Interviewer: The target is a SAM domain-containing protein from Eumetazoa, possibly just one domain of it: MASSGSDMSFWIGFFKEAGIPAGDAANYAVTFSDNRITRSMLLDLNKEYLNDMGITILGDVIAILKHSKTVFNQVPE

The starting antibody Fv, numbered sequentially along each chain, is: VH: EVQLLESGGDLIQPGGSLRLSCAASGVTLSNSALSWVRQAPGKGLEWVSIIILADYIEYADSVKGRFTISRDNSKNTLYLQMHSLRAEDTAVYYCARLPTSSLMDVWGKGTTVTVSS VL: DIVMTQSPSFLSASVGDRVTITCRASQGTNYYLAWYQQKPGKAPKLLIQATSTLQSGVPSRFSGSGSGTEFTLTISSLQPEDFATYYCQQDSSSSITFGQGTKVEIK

The predicted pose of the binder on its target:
């Protein structure tokens, strides 16, 4: 396994729920895992960090940031 | 050049089982989403199943519990295991790759499944 | 699930005509609508992704537009090789859905 693995299914579901197409969801999930993004960091995400990770499609950026707020409010500590 | 080639389609009786294969060449599938799409004779396209990496799988309601999608990255191959086949499963089955930023950019040629007494 | 409804289901046209095909989603979708062309006996071919982005090698007479629940594929000047069936498709959080198809025939 090249990434953390344990959170991969969560990230794919997260991106799909944000409205990201399946192919991009796979790539974005790998990217988050490779950059060690965790669920506790969802409110710390911003456009600059997403762009630094190669997520540059503005509609995707907006959708991800909006969905991050929704999911963070649901994630137990 | 990316190519997908399906195989395993056959004539089979209702209640039977088949396994379809989709071999990829010209690309490693390990970071891709892969899907099965079918088309009954004279009908439109119907999505069947998707696998995203090894970790995320969804099925159309019409096939849940009867079909299982899987992949073997060492063989660069996608599979569809079909059980309890019905006449309405008669179709050409395509595999397709879903890369970055797009939906299904590469399709196989299709393999034909006929379920008939 | 989002239902995708295409209109018209059949379209009879002459070479040189401007052709417009509409796809409606049952709920608002994002920008990830695709259009496919399929000729008899062949696999579908991706024409347009992300509502309006042409795939490499697709002639510029094809264009896509739309947002929300209504999307269009336009062929500005129909050519003989464009007689085919066209499908729209969206990818939602839990499923992939195709429109029922639009067959474009020679008049």
């Amino acid at each position: 396994m090249a990434s953390s693995g344990s959170d991969m299914s969560f990230w794919i579901g997260f991106f799909k729920e944000a409205g990201i197409p399946a192919g991009d969801a796979a790539n974005y999930a790998v990217t988050f895992s490779d950059n060690r993004i965790t669920r506790s960091m969802l409110l710390d995400l911003n456009k600059e960090y997403l762009n630094d990770m190669g997520i540059t499609i503005l509609g995707d950026v907006i959708a991800i940031l909006k969905h991050s707020k929704t999911v963070f409010n649901q994630v137990p500590e | 050049e990316v190519q997908l080639l399906e195989s395993g389609g056959d004539l089979i009786q209702p209640g039977g089982s088949l396994r379809l294969s989709c071999a990829a060449s010209g690309v490693t599938l390990s970071n891709s989403a892969l899907s099965w799409v079918r088309q009954a004779p004279g009908k439109g396209l119907e999505w069947v199943s998707i696998i995203i990496l090894a970790d995320y799988i969804e099925y159309a309601d019409s096939v849940k519990g009867r079909f299982t999608i899987s992949r073997d990255n060492s063989k660069n191959t996608l599979y569809l295991q079909m059980h309890s086949l019905r006449a309405e499963d008669t179709a050409v089955y395509y595999c397709a790759r879903l890369p970055t930023s797009s939906l299904m950019d590469v399709w196989g040629k299709g393999t034909t499944v006929t379920v008939s007494s | 699930d989002i239902v995708m409804t295409q209109s018209p289901s059949f379209l009879s046209a002459s070479v040189g005509d401007r052709v417009t095909i509409t796809c409606r989603a049952s709920q608002g979708t994002n920008y990830y609508l695709a259009w496919y062309q399929q000729k008899p006996g062949k696999a579908p071919k991706l024409l347009i992704q992300a509502t309006s982005t042409l795939q490499s090698g697709v002639p510029s007479r094809f264009s896509g537009s739309g947002s929300g629940t209504e999307f269009t594929l336009t062929i500005s000047s129909l050519q003989p090789e464009d007689f085919a069936t066209y499908y729209c498709q969206q990818d939602s959080s839990s499923s992939i859905t195709f429109g029922q198809g639009t067959k474009v025939e020679i008049k």

Designer: All structures and effects on binding here are computed, not measured, and may be mistaken.

Interviewer: What does heavy E58Y/T100S/M104E do?

Designer: By the model, this variant is far more likely to bind, and it becomes the working design. The start has no reliable placement on the target. Now heavy Tyr58 in CDR-H2 lies against target Lys16 and hydrogen bonds to it, while heavy Ser100 in CDR-H3 nestles against target Gly23 and Asp24. Heavy Glu104 makes no lasting contact. Tyrosine suits lysine, offering a ring for its carbon chain and a hydroxyl for its tip, but the mutations arrive together, so none can take the credit.

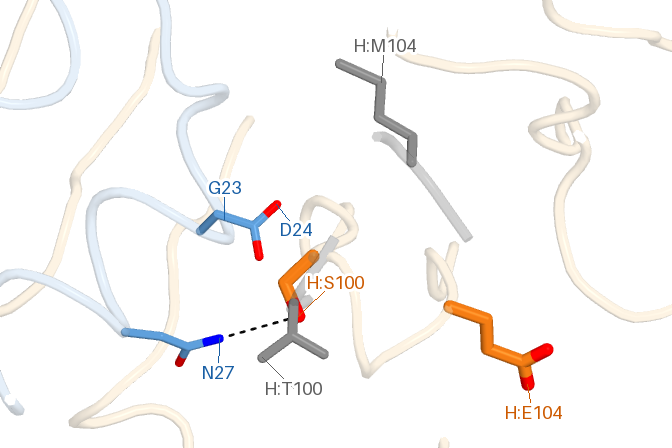
Heavy T100S/M104E near target Gly23, Asp24 and Asn27, with old side chains gray, new ones orange and target residues blue. These views use one predicted model apiece and draw its polar contacts as dashes; the text follows the consensus of the predictions, so the two can differ.

Interviewer: How about heavy Y56M with light Q49N?

Designer: That is much less likely to bind, by the model, and has no dependable pose. Heavy Tyr56 in CDR-H2 covers target Ser9, Ile12, Gly13 and Lys16, along a helix. Flexible methionine may be a poor substitute for a flat ring there. Light Gln49, in the framework, only grazes target Pro21, though its mutation could contribute too.

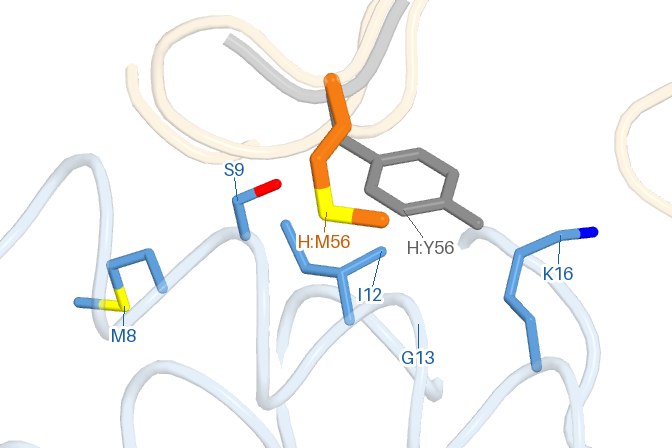
Heavy Y56M laid onto the earlier design's pose, with target Met8, Ser9, Ile12, Gly13 and Lys16.

Interviewer: And heavy I52L/L98I?

Designer: The model makes binding far less likely and cannot settle on an arrangement. Heavy Ile52 in CDR-H2 fits against target Ile12, Lys16 and Ala26, whereas heavy Leu98 in CDR-H3 just brushes target Ala22. Both mutations preserve size and greasiness but move a branch, which suggests that shape matters at one or both sites.

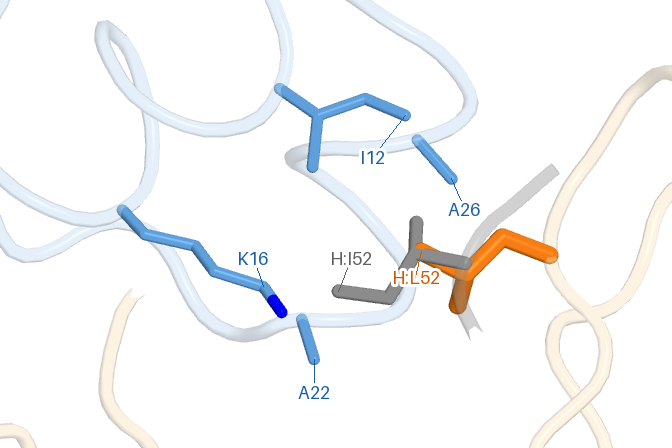
Heavy I52L with target Ile12, Lys16, Ala22 and Ala26.

Interviewer: What happens with heavy S100Y and light Q49Y?

Designer: The predicted chance of binding falls sharply, and no convincing complex forms. Heavy Ser100 sits close against target Gly23 and Asp24, where a tyrosine may not fit. The other ring replaces light Gln49 at the edge of target Pro21, so crowding is possible there as well.

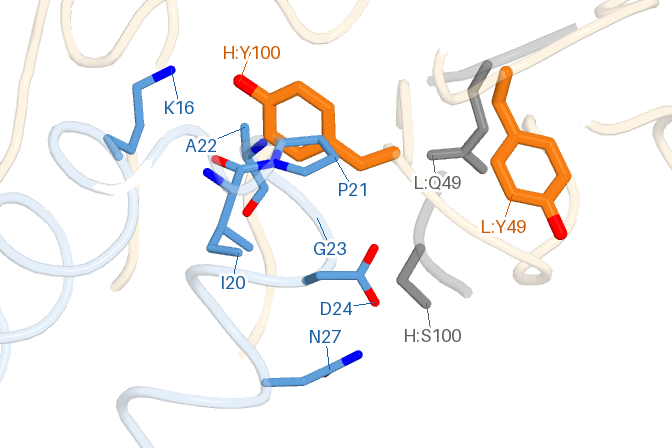
Heavy S100Y and light Q49Y laid onto the earlier design's pose, with target Lys16, Ile20 through Asp24, and Asn27.

Interviewer: Next is heavy L98I/S100G.

Designer: It is less likely to bind, by the model, though it keeps a pose. Heavy Ile98 skims target Ala22, as leucine does, and also Gly23. Heavy Gly100 only grazes target Gly23 and Asp24, where serine fits snugly. Removing the side chain probably costs packing and loosens the loop, but the isoleucine may share the blame.

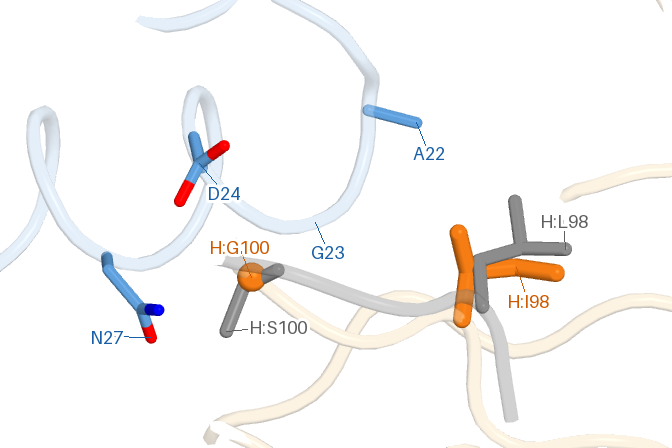
Heavy L98I/S100G with target Ala22, Gly23, Asp24 and Asn27.

Interviewer: Where does heavy S101T with light D91S land?

Designer: Far below the working design in modelled likelihood of binding, without a trustworthy pose. Heavy Ser101 in CDR-H3 hydrogen bonds to target Asp24 through both backbone and side chain, and light Asp91 in CDR-L3 forms a salt bridge with target Lys16. Threonine keeps the hydroxyl but adds a methyl that may disturb its aim, and serine cannot supply aspartate's charge. Either could explain the result.

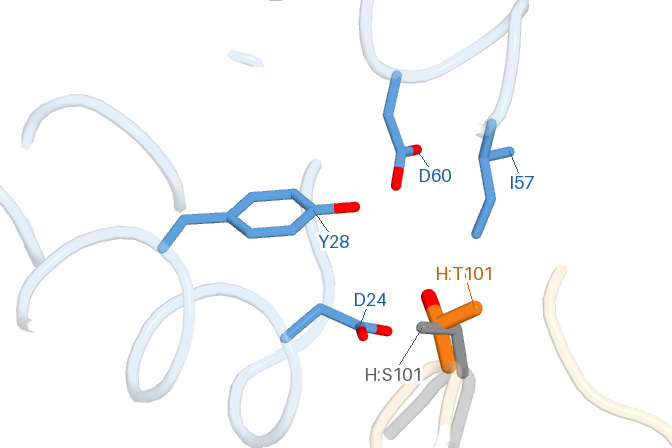
Heavy S101T laid onto the earlier design's pose, with target Asp24, Tyr28, Ile57 and Asp60.

Interviewer: What about heavy S32W/S100L with light D91F?

Designer: This one is much less likely to bind, by the model, and its placement is uncertain. Phenylalanine at light 91 cannot make the salt bridge to target Lys16, and leucine at heavy 100 may crowd target Gly23 and Asp24. Heavy Ser32 in CDR-H1 has no steady contact for tryptophan to disrupt, though that bulk could distort the loop.

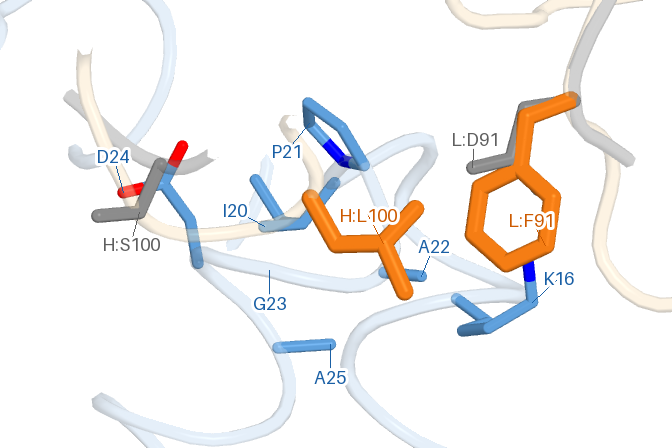
Heavy S100L and light D91F laid onto the earlier design's pose, with target Lys16 and Ile20 through Ala25.

Interviewer: Then heavy D55G/P99G?

Designer: Binding becomes far less likely in the prediction, with no well-defined pose. Heavy Asp55 in CDR-H2 only brushes target Gly5 and Ser9, and heavy Pro99 in CDR-H3 is just as lightly engaged with target Gly23 and Asp24. Those contacts hardly explain the drop. Glycine may let the loops stray from the shapes their neighbours need.

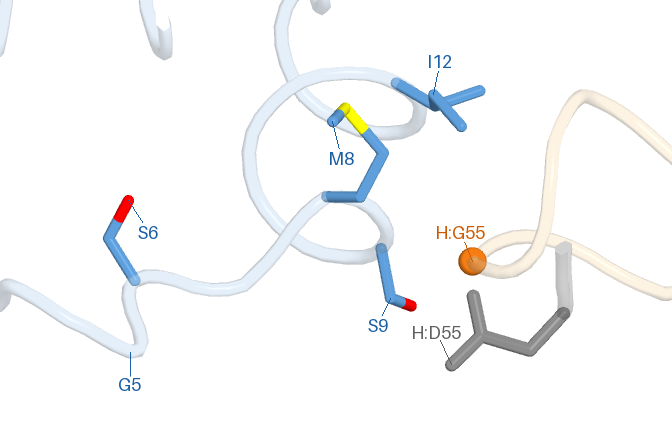
Heavy D55G with target Gly5, Ser6, Met8, Ser9 and Ile12.

Interviewer: How does heavy Y56N/P99N/S100N fare?

Designer: The model rates it less likely to bind. Heavy Asn56 hydrogen bonds to the backbone and side chain of target Ser9 and still reaches Ile12, but gives up tyrosine's coverage of Gly13 and Lys16. Heavy Asn99 makes a backbone-to-backbone hydrogen bond with target Gly23, and heavy Asn100 rests on Gly23 but no longer on Asp24. Light Asp91 and Ser93 gain packing on target Pro21 and Glu17 respectively, while heavy Tyr58 loses its bond to target Lys16. The new contacts apparently do not repay those losses.

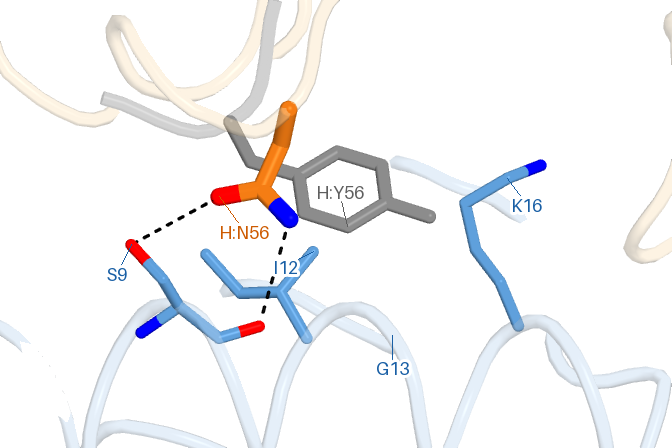
Heavy Y56N with target Ser9, Ile12, Gly13 and Lys16.

Interviewer: And heavy Y56L with light Q49K/S93H?

Designer: By the model, it is far less likely to bind, and docks in no reliable way. Leucine, like methionine, lacks the broad ring that heavy Tyr56 lays along the target helix. Light Gln49 and Ser93 make only glancing contact, the former with target Pro21 and the latter with target Lys16 and Glu17. Tyr56 looks valuable, although it is never changed alone.

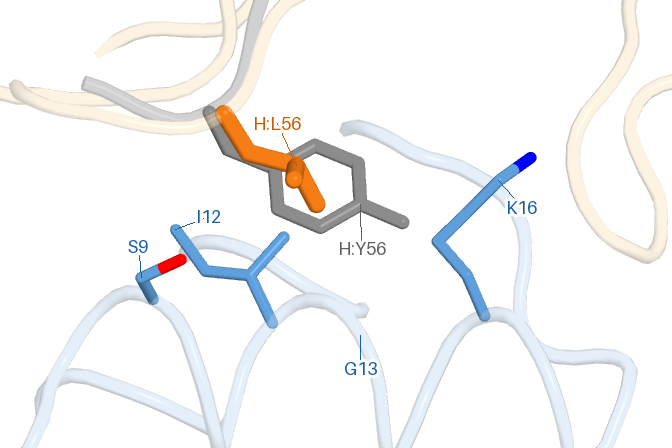
Heavy Y56L with target Ser9, Ile12, Gly13 and Lys16.

Interviewer: What comes of heavy L98E/S102R?

Designer: This variant is more likely to bind, by the model, and takes over as the working design. Heavy Glu98 grazes target Ala22 and Gly23, where leucine grazes only Ala22. Heavy Arg102 just reaches target Gly54, whereas serine has no steady contact. Such faint contacts do not account for the gain. The opposite charges might steady CDR-H3, but that is conjecture.

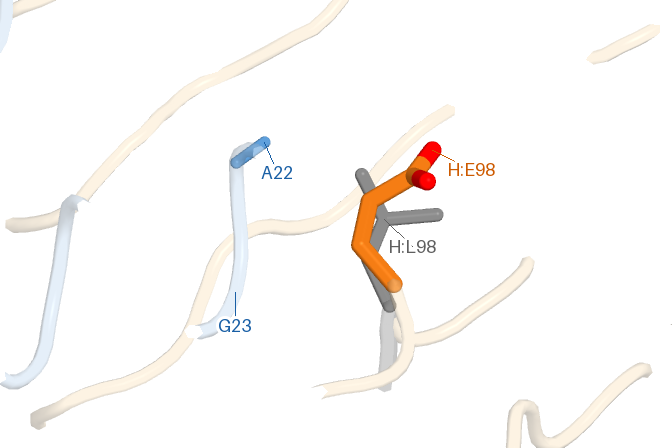
Heavy L98E with target Ala22 and Gly23.

Interviewer: What does light S93V/S94N do on that background?

Designer: The modelled likelihood of binding rises, so both mutations join the working design. In CDR-L3, light Ser93 now leans on target Glu17, and valine extends that contact to Lys16, plausibly because its methyl groups suit the carbon stems of both charged residues. Light Asn94 brushes target Lys16, which serine does not steadily reach. Meanwhile target Asn27 gains a hydrogen bond from heavy Ser100 and packing from heavy Arg102, so the benefit may be spread across the interface.

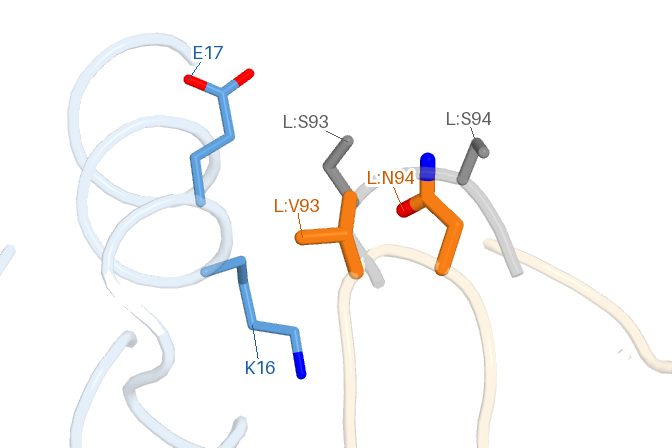
Light S93V/S94N with target Lys16 and Glu17.

Interviewer: How about heavy A33I/Y58E?

Designer: It is far less likely to bind, by the model, with no credible pose. Heavy Ala33 in CDR-H1 sits against target Ala22, where isoleucine may be too large. Y58E restores the starting residue and removes tyrosine's hydrogen bond to target Lys16. Glutamate could in principle pair with lysine, but nothing here shows it doing so.

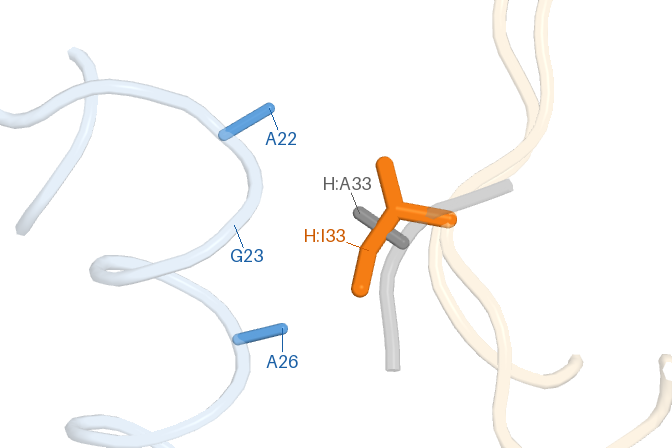
Heavy A33I with target Ala22, Gly23 and Ala26.

Interviewer: And heavy S32K with light Y31M?

Designer: The model finds binding much less likely. Heavy 32 now skims target Ala26, whether serine or lysine, and light 31 in CDR-L1 has no lasting contact either way, so the local contacts give no explanation. Elsewhere, heavy Tyr56 gains packing on target Lys16, but heavy Tyr58 loses its bond to that lysine and heavy Arg102 comes off target Asn27. That suggests an indirect shift in the fit.

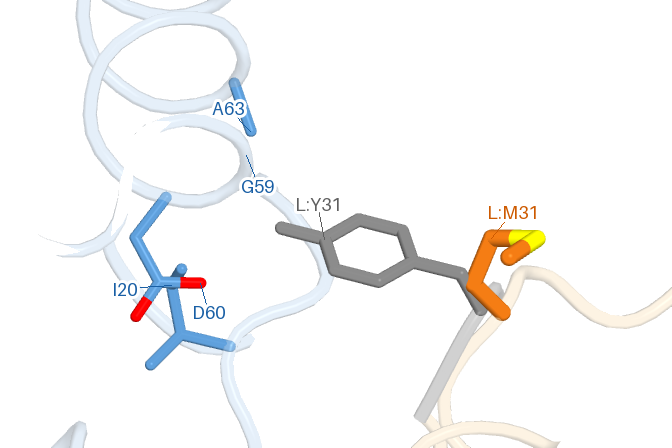
Light Y31M with target Ile20, Gly59, Asp60 and Ala63.

Interviewer: What about heavy I50F/E98I with light Y32E?

Designer: Its predicted chance of binding is far lower. Light Glu32 in CDR-L1 keeps tyrosine's contact with target Pro21 but brings a negative charge near target Asp60, probably a repulsive pairing. Heavy Phe50 in CDR-H2 loses isoleucine's faint touch on target Ala22. Heavy Ile98 packs against target Ala22 and Gly23, more closely than glutamate, yet heavy Ala33 comes off Ala22. Target Lys16 also loses its hydrogen bond from heavy Tyr58 and its packing from light Val93.

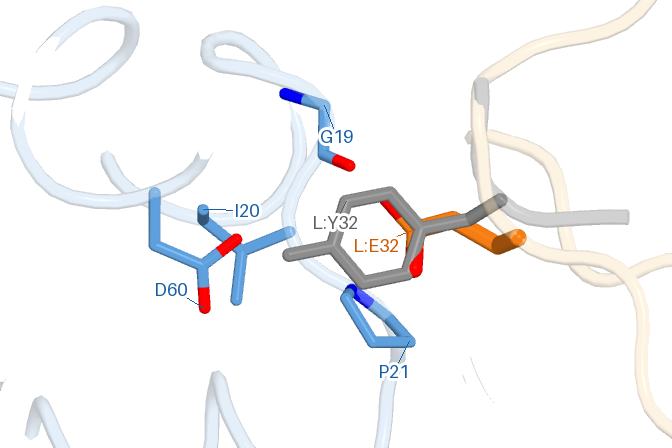
Light Y32E with target Gly19, Ile20, Pro21 and Asp60.

Interviewer: What is the result for heavy Y58G with light N30S?

Designer: It is less likely to bind, by the model. Light Ser30 in CDR-L1 hydrogen bonds to the backbone of target Gly19, which asparagine only brushes, and heavy Tyr56 picks up packing on target Lys16. But heavy Gly58 cannot replace tyrosine's bond to Lys16, and heavy Ser100 and Arg102 both let go of target Asn27. Those losses seem to outweigh the gains.

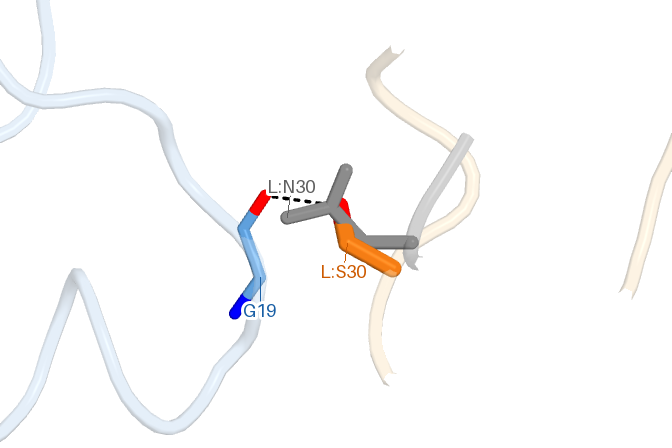
Light N30S with target Gly19.

Interviewer: Which design comes out best overall?

Designer: The one carrying heavy E58Y/L98E/T100S/S102R/M104E and light S93V/S94N. By the model, it is far more likely to bind than the start, and its interface is confidently predicted. Its sequence is: VH: EVQLLESGGDLIQPGGSLRLSCAASGVTLSNSALSWVRQAPGKGLEWVSIIILADYIYYADSVKGRFTISRDNSKNTLYLQMHSLRAEDTAVYYCAREPSSRLEDVWGKGTTVTVSS VL: DIVMTQSPSFLSASVGDRVTITCRASQGTNYYLAWYQQKPGKAPKLLIQATSTLQSGVPSRFSGSGSGTEFTLTISSLQPEDFATYYCQQDSVNSITFGQGTKVEIK

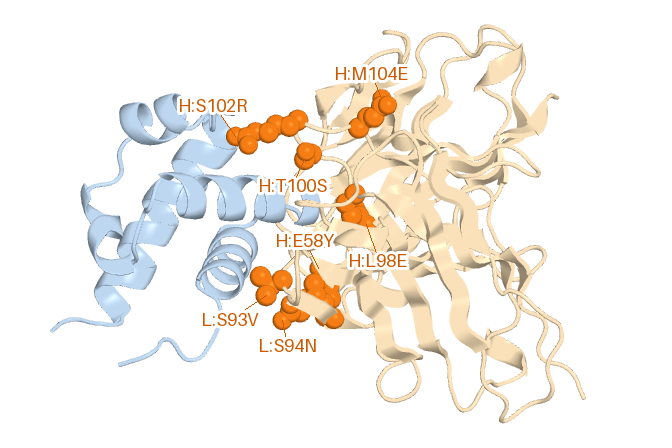
The final complex, with the target pale blue, the binder pale orange and side chains that differ from the start as orange spheres.

Interviewer: So what does this target want from a binder?

Designer: The predictions favor surrounding target Lys16 with an acid at light 91, a tyrosine at heavy 58, the backbone of light Ser92 and a compact hydrophobic residue at light 93, which also meets target Glu17. They favor a ring at heavy 56 over target Ser9, Ile12 and Gly13, and another at light 32 against target Pro21. Aliphatic heavy Ile52 and Leu53 together cover target Met8, Ile12, Ala22, Ala26 and Val30, with heavy Asn31 also on Val30.

Around target Ala22 to Asp24, small side chains fare best: alanine at heavy 33 and serines at heavy 100 and 101, which hydrogen bond to target Asn27 and Asp24 respectively. Heavy Arg102 adds packing on Asn27, and comes paired with heavy Glu98.

Since mutations always come in groups, each preference is an inference. With that caution, the predictions argue against bulk at heavy 33 or 100, glycines in the heavy loops, an acid at light 32 near target Asp60, and trading away the contacts with target Lys16 for new hydrogen bonds elsewhere.